# Tuning a nanobody against an Edaphobacter secreted protein

The surface this nanobody covers has a hydrophobic patch, an exposed stretch of strand backbone, a cluster of charged residues and a loop bearing a tryptophan. It belongs to our target, a putative secreted protein from Edaphobacter aggregans.

Target sequence: MIELDEAAAGRPVTMQVGERVRITLPENRTTGYRWQVGGDCAGILAVEDDEAKPGSGVPGAGGERVWVFAAKAEGRCELRFESVRAWEKSSTGKTASFPVAVMKG

Starting nanobody: EVQLVESGGGLVQPGGSLRLSCAASGYDIRFSTNGWYRQAPGKGREFVAAIDNDGDTGYADSVKGRFTISRDNSKNTVYLQMNSLRAEDTAVYYCAASAFSNTNFNYWGQGTQVTVSS

Co-folded model of the target and the binder:
């Protein structure tokens, strides 16, 4: 299991088919902002888990969002995360991108 | 491979109800955004409703208050309950899903016909 956080954004990640990566990003759900996951990794990576870990419950306190992606097929792609309000066009401008290369192993 | 299979369409009178189902396979609907679009003859594809990975919903203004999107995660199935149907709701209804939790839908079903006519 490869472990990545916000500090690892922008750095290429090399995986083999069958490997998994866990990505943890800060998310304060009390603000209404949620990470959207985009990019061009469809067919190369699949989501296996997606969990919101709320903060302490204090208003304004941070929490985390955790994803697990599995490498399904050889290829190159980029996972792009953007913090937006659900169903609105509002964005914080916060992004995190992870270039991924999946090898057959 | 991702597959989306719609069912539950048919002929219904104005004011009637239908419930559409979308059986998903090849991915887990809990981790995706799932939605419904419709296309009437000679028109472009129109957004109807969506439910995101957190369970939050959005609706087109034209269906708000009449249609309800829902999901059953244990059956990997998305539903559209359509009440108070009007002739203007006549269309092919498509189930859609994103590869990830966003509003860029990558996968589409074959569609199911809904016809509202007296």
């Amino acid at each position: 299991m490869i472990e990545l956080d916000e500090a690892a954004a922008g750095r290429p990640v090399t995986m083999q088919v069958g490997e998994r990566v866990r990505i943890t990003l800060p998310e304060n759900r009390t603000t209404g902002y949620r990470w959207q996951v985009g990019g061009d990794c469809a067919g190369i990576l699949a989501v296996e888990d997606d969990e919101a870990k709320p903060g302490s419950g204090v208003p304004g306190a941070g929490g985390e969002r955790v994803w697990v992606f599995a490498a399904k097929a050889e290829g190159r792609c980029e996972l792009r995360f953007e913090s937006v309000r659900a169903w609105e066009k509002s964005s914080t401008g916060k992004t995190a991108s992870f270039p991924v290369a999946v090898m057959k192993g | 491979e991702v597959q989306l299979v719609e069912s539950g369409g048919g002929l219904v009178q104005p004011g009637g109800s239908l419930r559409l189902s979308c059986a998903a396979s090849g991915y887990d609907i809990r981790f995706s955004t799932n939605g419904w679009y419709r296309q009437a003859p000679g028109k472009g594809r129109e957004f109807v409703a969506a439910i995101d990975n957190d369970g939050d919903t959005g609706y087109a203004d034209s269906v708000k208050g009449r249609f309800t999107i829902s999901r059953d995660n244990s059956k990997n199935t998305v539903y559209l309950q359509m009440n108070s149907l009007r002739a203007e709701d006549t269309a092919v209804y498509y189930c859609a899903a994103s590869a990830f939790s966003n509003t860029n839908f990558n996968y589409w079903g074959q569609g199911t016909q809904v016809t509202v006519s007296s």

All structures and effects here are computed rather than measured, with each outcome drawn from a comparison of predicted interfaces. Numbering runs sequentially along each chain, without an antibody scheme. Every change is in the binder, and each variant is built on and compared with the best design so far, the baseline.

## 1. D56E

The binder's D56, in CDR2, hydrogen-bonds through its backbone to the target's W87. The model suggests that D56E leaves affinity about where it was. Glutamate keeps the same bond, which probably cares little about side-chain length. The starting design remains the baseline.

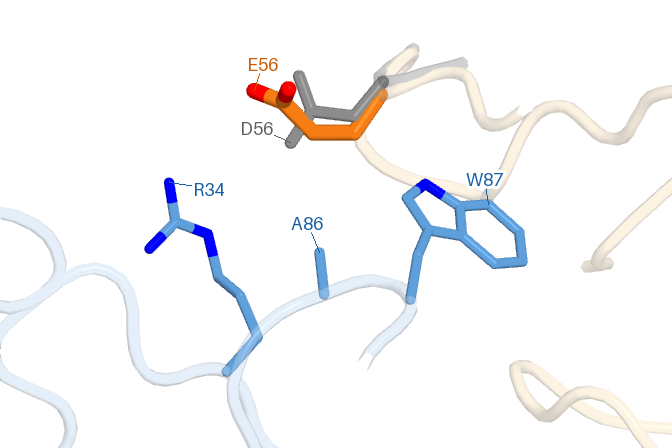
D56E, with the old side chain in gray, the new one in orange and target residues R34, A86 and W87 in blue. Only one of the repeated predictions is pictured each time, with dashes for its possible hydrogen bonds; the text follows the consensus of the predictions, so the two can differ.

## 2. F100L+S101W

In CDR3, F100 nestles against the target's hydrophobic patch of V37, C41, A42, L45, V47, F69 and L79, while S101 pairs backbone to backbone with target V37. The F100L+S101W variant is predicted to be less able to bind, and is dropped. The model cannot place it reliably, so contacts cannot tell us which change is responsible.

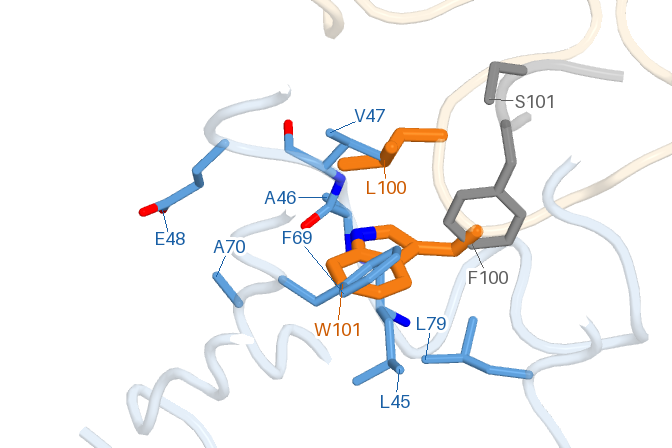
F100L+S101W laid onto the baseline's pose, near target L45, V47, F69 and L79.

## 3. S101Y

Here S101, with its backbone bond to target V37, changes alone. If S101Y is made, binding is expected to be far poorer, so serine stays. No dependable structure emerges, but a bulky ring may not fit where the two backbones come so close.

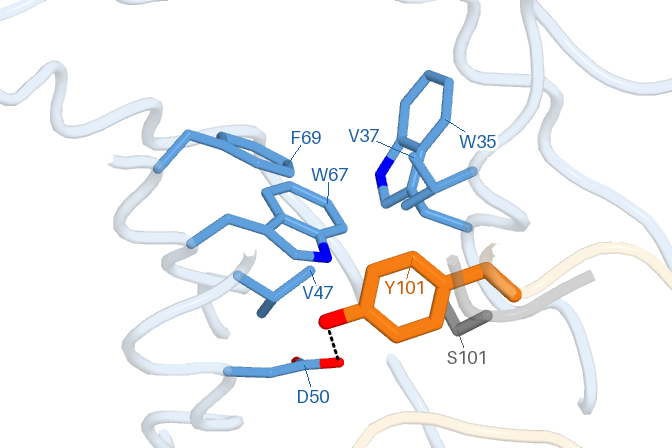
S101Y among target W35, V37, V47, W67 and F69.

## 4. D54G

D54 in CDR2 forms salt bridges with three target arginines, R29, R34 and R65. With D54G, binding is expected to fall far below the baseline, and the change is discarded. The variant's placement is uncertain, though losing the negative charge that faces this positive cluster is a likely cause.

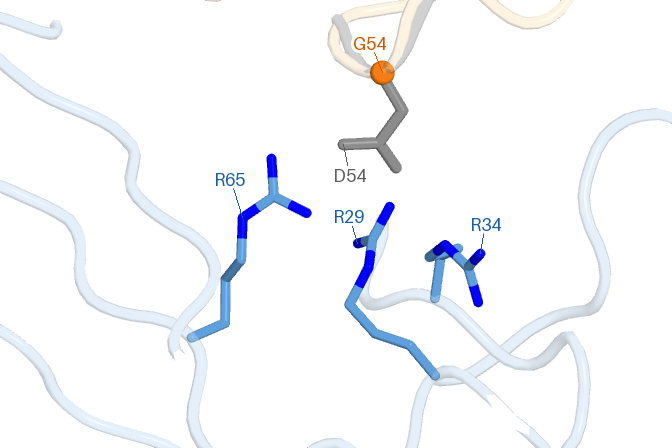
D54G laid onto the baseline's pose, beside target R29, R34 and R65.

## 5. A50P+T103Y

A50 in CDR2 and T103 in CDR3 both rest against the target's W87. A50P+T103Y strengthens predicted binding and becomes the baseline.

P50 makes no consistent contact, while Y103 lies against target Q36. The binder's N102 moves from target Q36 to G38, and its D52 and D56 let go of W87. Tyrosine's broader surface may help, but this variant cannot separate the two changes.

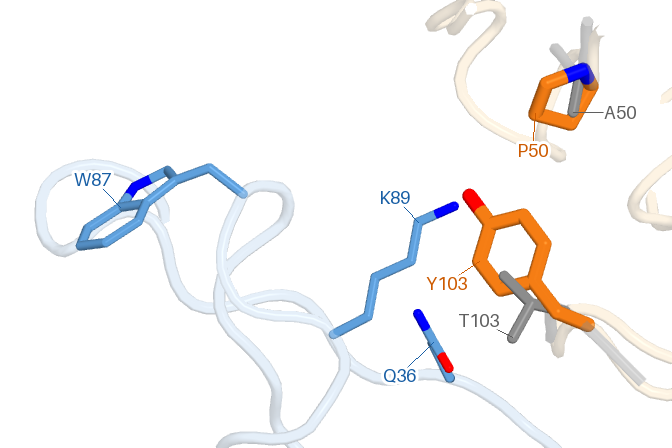
A50P+T103Y with target Q36, W87 and K89.

## 6. N102R

N102 in CDR3 touches target V37 and G38 and shares a backbone hydrogen bond with V37. The model suggests that N102R leaves affinity much lower than before, so the baseline stands. There is no trustworthy pose to explain why; the long side chain may be hard to accommodate in this particular design.

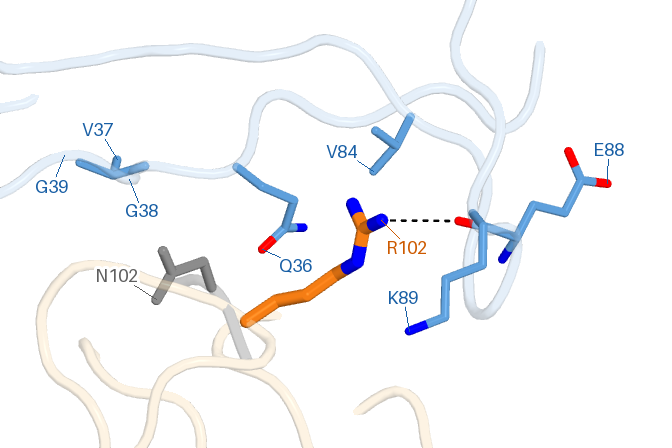
N102R near target Q36, V37, G38, V84 and E88.

## 7. F31Y+N102R

F31 in CDR1 lies along the target strand from V47 to D50, and N102 sits against target V37 and G38. The F31Y+N102R variant is predicted to be far less able to bind, and is set aside. Its geometry is unresolved, and since N102R alone already carries a large penalty, we learn little about F31Y.

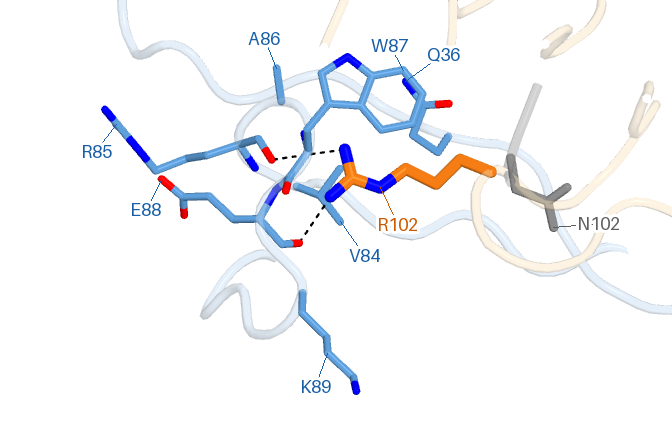
The N102R change of this pair, with target Q36 and V84 through K89.

## 8. F100V+Y103K

F100 covers the hydrophobic patch, and Y103 leans on target Q36. If F100V+Y103K is made, binding is expected to be much poorer, so neither change is kept. The model settles on no clear arrangement. Valine is plausibly too short to span the patch, although losing the tyrosine could also matter.

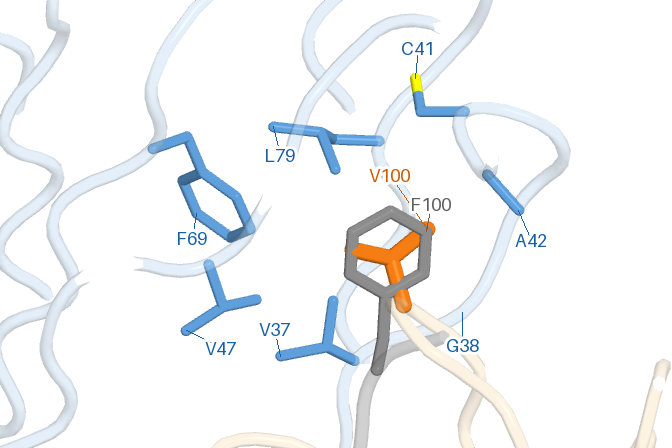
F100V facing target V37, C41, A42, V47, F69 and L79.

## 9. D28T+G58K+N102R

D28 in CDR1 and G58 in CDR2 have no stable contact with the target, while N102 still meets target V37 and G38. With D28T+G58K+N102R, binding is expected to increase, and all three changes enter the baseline.

The binder shifts its position. K58 lies against target W87, and R102 touches target Q36 and W87 and hydrogen-bonds to the A86 backbone. T28 still has no regular partner. The binder's T33 and D52 also reach W87, and its N53 bonds to Q36, while A99 leaves target A42 and S101 loses its bonds to V37.

The arginine that was so costly alone is now part of a predicted gain. Perhaps its companions favor a pose with room for it.

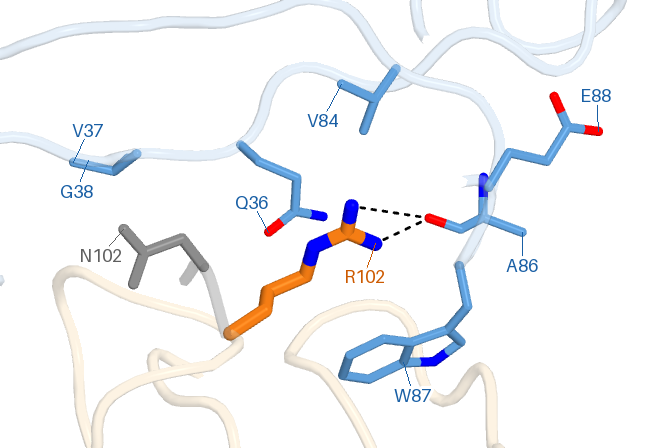
N102R in the triple variant, with target Q36, V37, A86 and W87.

## 10. F31N+T57N+R102I

F31 covers target V47 through D50, T57 in CDR2 only grazes target W87, and R102 engages target Q36, A86 and W87. F31N+T57N+R102I greatly weakens predicted binding and is rejected. Without a reliable structure the cause stays open, though both an aromatic surface and arginine's hydrogen-bonding group are gone.

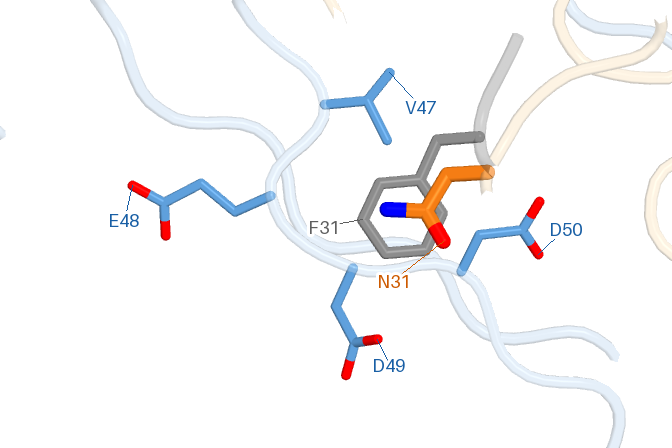
F31N beside target V47, E48, D49 and D50.

## 11. D54W+R102Y

D54 now forms a salt bridge with target R29, touches R34 and hydrogen-bonds to Q36. R102 spans target Q36 and the W87 loop. The model suggests that D54W+R102Y leaves affinity far lower, so the baseline holds.

W54 lies against all three target arginines but cannot offset their charge. Y102 keeps only the Q36 contact. The binder's S101 regains its backbone bond to V37, while D56 loses its bond to W87. The rings probably substitute poorly for the charged groups at one or both sites.

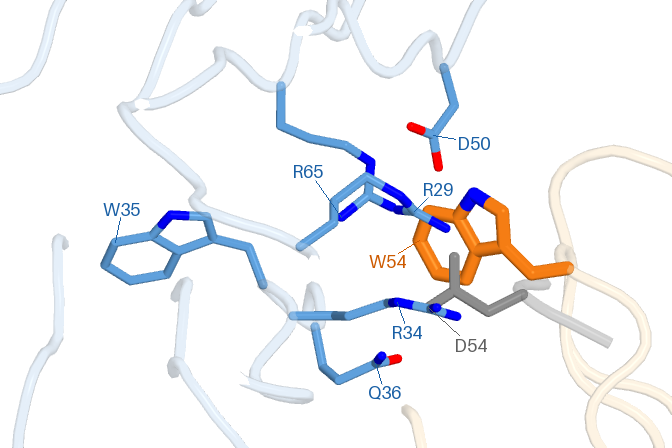
D54W with target R29, R34, Q36 and R65.

## 12. F100M

In this baseline, F100 contacts target V37, C41, A42, L45, F69 and L79. The F100M variant is predicted to be much less able to bind, so phenylalanine stays.

Methionine reaches only C41, A42 and F69. Elsewhere, the binder's D54 and R102 lose target Q36 as Y103 picks it up, and R102 loses its bond to A86. This single change suggests that being hydrophobic is not enough: the patch seems to suit a broad, rigid ring.

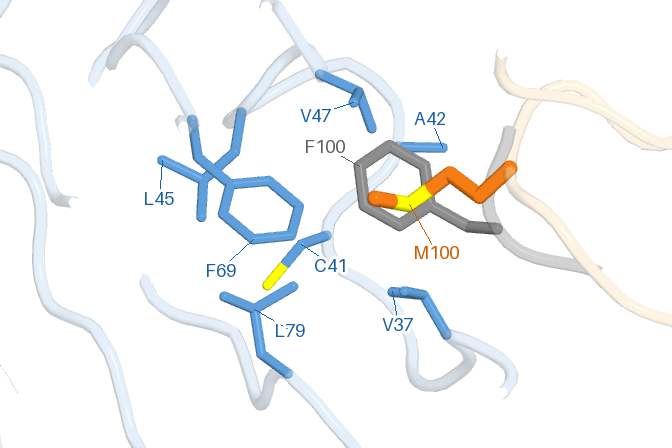
F100M with target V37, C41, A42, L45, F69 and L79.

## 13. P50Q+F100H+R102K

P50 now touches target W87, F100 occupies the hydrophobic patch, and R102 meets target Q36, A86 and W87. If P50Q+F100H+R102K is made, binding is expected to be far poorer, and the trio is dropped. No firm pose is available. Polar histidine may be a poor match for the patch, but any of the changes could contribute.

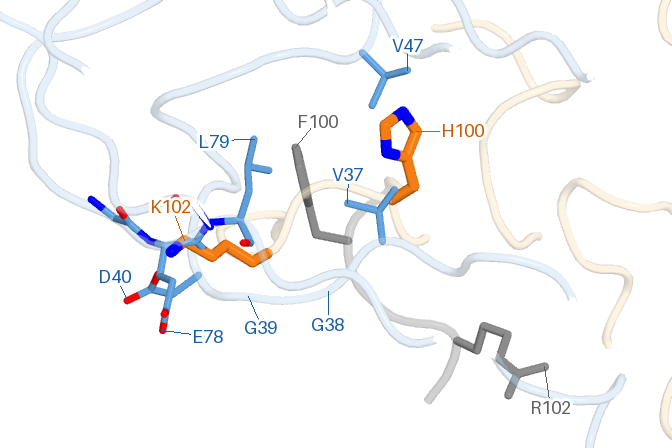
F100H and R102K laid onto the baseline's pose, near target V37, G38, V47 and L79.

## 14. F100I+Y103F

F100 sits on the patch, and Y103 now rests on target W87. With F100I+Y103F, binding is expected to drop steeply, leaving the baseline in place. The new contacts are uncertain. Branched isoleucine may fail to reproduce the ring's shape, and the missing tyrosine hydroxyl could add to the cost.

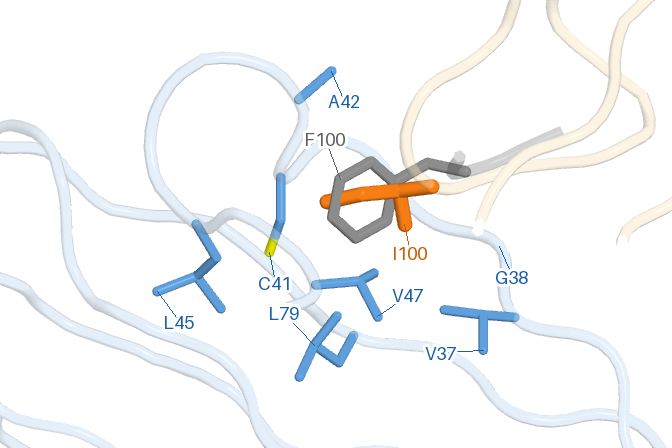
F100I near target V37, C41, A42, L45, V47 and L79.

## 15. R102S+Y103F

Both binder residues touch target W87, and R102 also engages Q36 and the A86 backbone. R102S+Y103F weakens modelled binding and is not carried forward.

S102 pairs with the backbone of target V37, and F103 moves to target K89. The binder's A99 and S101 recover contacts with A42 and V37, but CDR2 loses hydrogen bonds to Q36 and W87. The recovered contacts apparently do not make up for those lost.

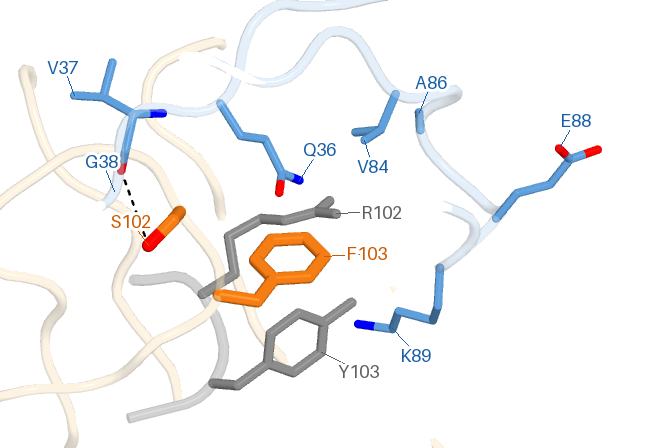
R102S+Y103F with target Q36, V37, A86 and K89.

## 16. P50A

P50 lies against target W87, and this change restores the starting alanine. The model suggests that P50A leaves affinity much higher than before, making this the baseline.

A50 still touches W87, but the contacts around it reorganize. D54 trades its bond to target Q36 for a salt bridge with R34. T57 takes over the backbone bond to W87 from D56, which now rests on A86. R102 gives up its A86 bond and, in this structure, forms a salt bridge with target E82.

Proline restricts the backbone and lacks an amide hydrogen, so removing it may let CDR2 settle more comfortably. That hints that T103Y drove the gain in variant 5, though it is never tested alone.

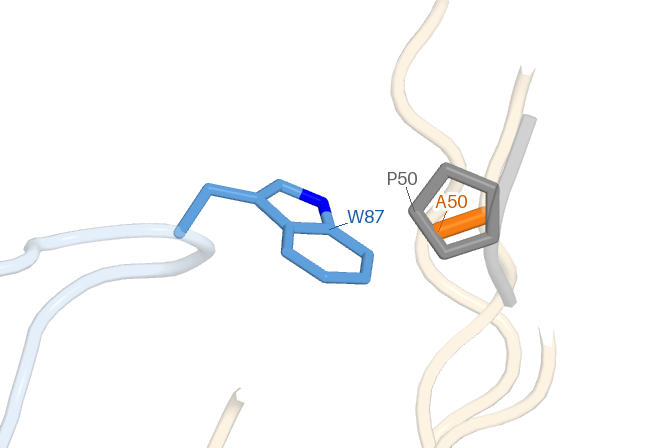
P50A next to target W87.

## 17. F31Y+R102N

F31 lies along target V47 through D50. Besides pairing with target E82, R102 touches Q36 and G38 and bonds to the backbones of V37, E88 and K89. The F31Y+R102N variant is predicted to be far less able to bind, so the baseline is retained.

Y31 keeps the strand contacts and adds hydrogen bonds to target E48 and D49, but N102 holds only a bond to V37. The binder's R30 loses its salt bridge to D49, and N53 and T57 lose bonds to Q36 and W87, while Y103 gains target A86. Losing arginine's reach is a plausible cause, though tyrosine may also disturb R30.

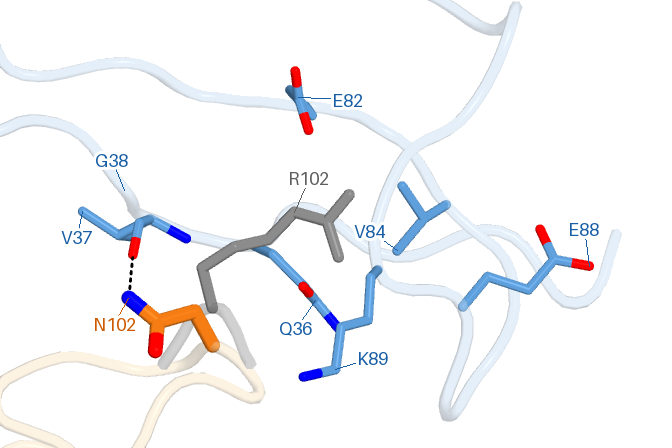
R102N with target Q36, V37, G38, E82, E88 and K89.

## What this target wants

The best design is variant 16, which carries D28T+G58K+N102R+T103Y and is predicted to bind far better than the start.

Final sequence: EVQLVESGGGLVQPGGSLRLSCAASGYTIRFSTNGWYRQAPGKGREFVAAIDNDGDTKYADSVKGRFTISRDNSKNTVYLQMNSLRAEDTAVYYCAASAFSRYNFNYWGQGTQVTVSS

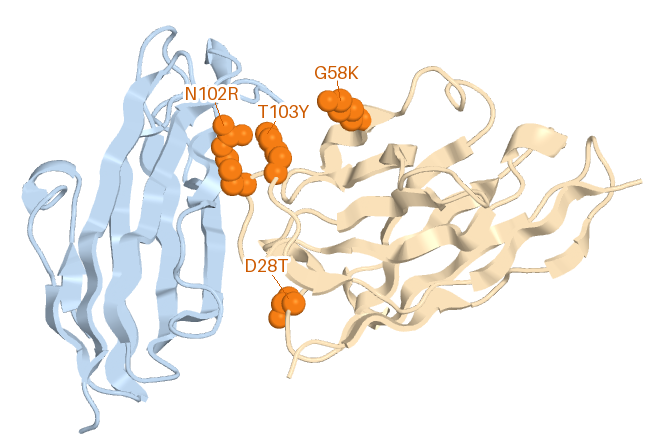
The final complex, with the target in pale blue, the binder in pale orange and side chains that differ from the start as orange spheres.

The predictions favor phenylalanine at binder position 100 for the hydrophobic patch, a small serine at 101 beside the backbone of target V37, and aspartate at 54 facing the target's arginines. Single changes support each of these. Phenylalanine at 31 also looks worth keeping, although it is only ever changed alongside other residues.

Around target W87, the favored binder offers alanine at 50, lysine at 58 and tyrosine at 103. Arginine at 102 reaches target E82 and nearby backbone groups, but is favored only in designs that also carry D28T+G58K. Position 56 accepts either acidic residue in the starting design.

The predictions argue against proline at 50, bulk at 101, an uncharged residue at 54, and aliphatic or polar replacements at 100. They also favor retesting a change once the rest of the binder has moved on, because its effect can depend on the surrounding sequence.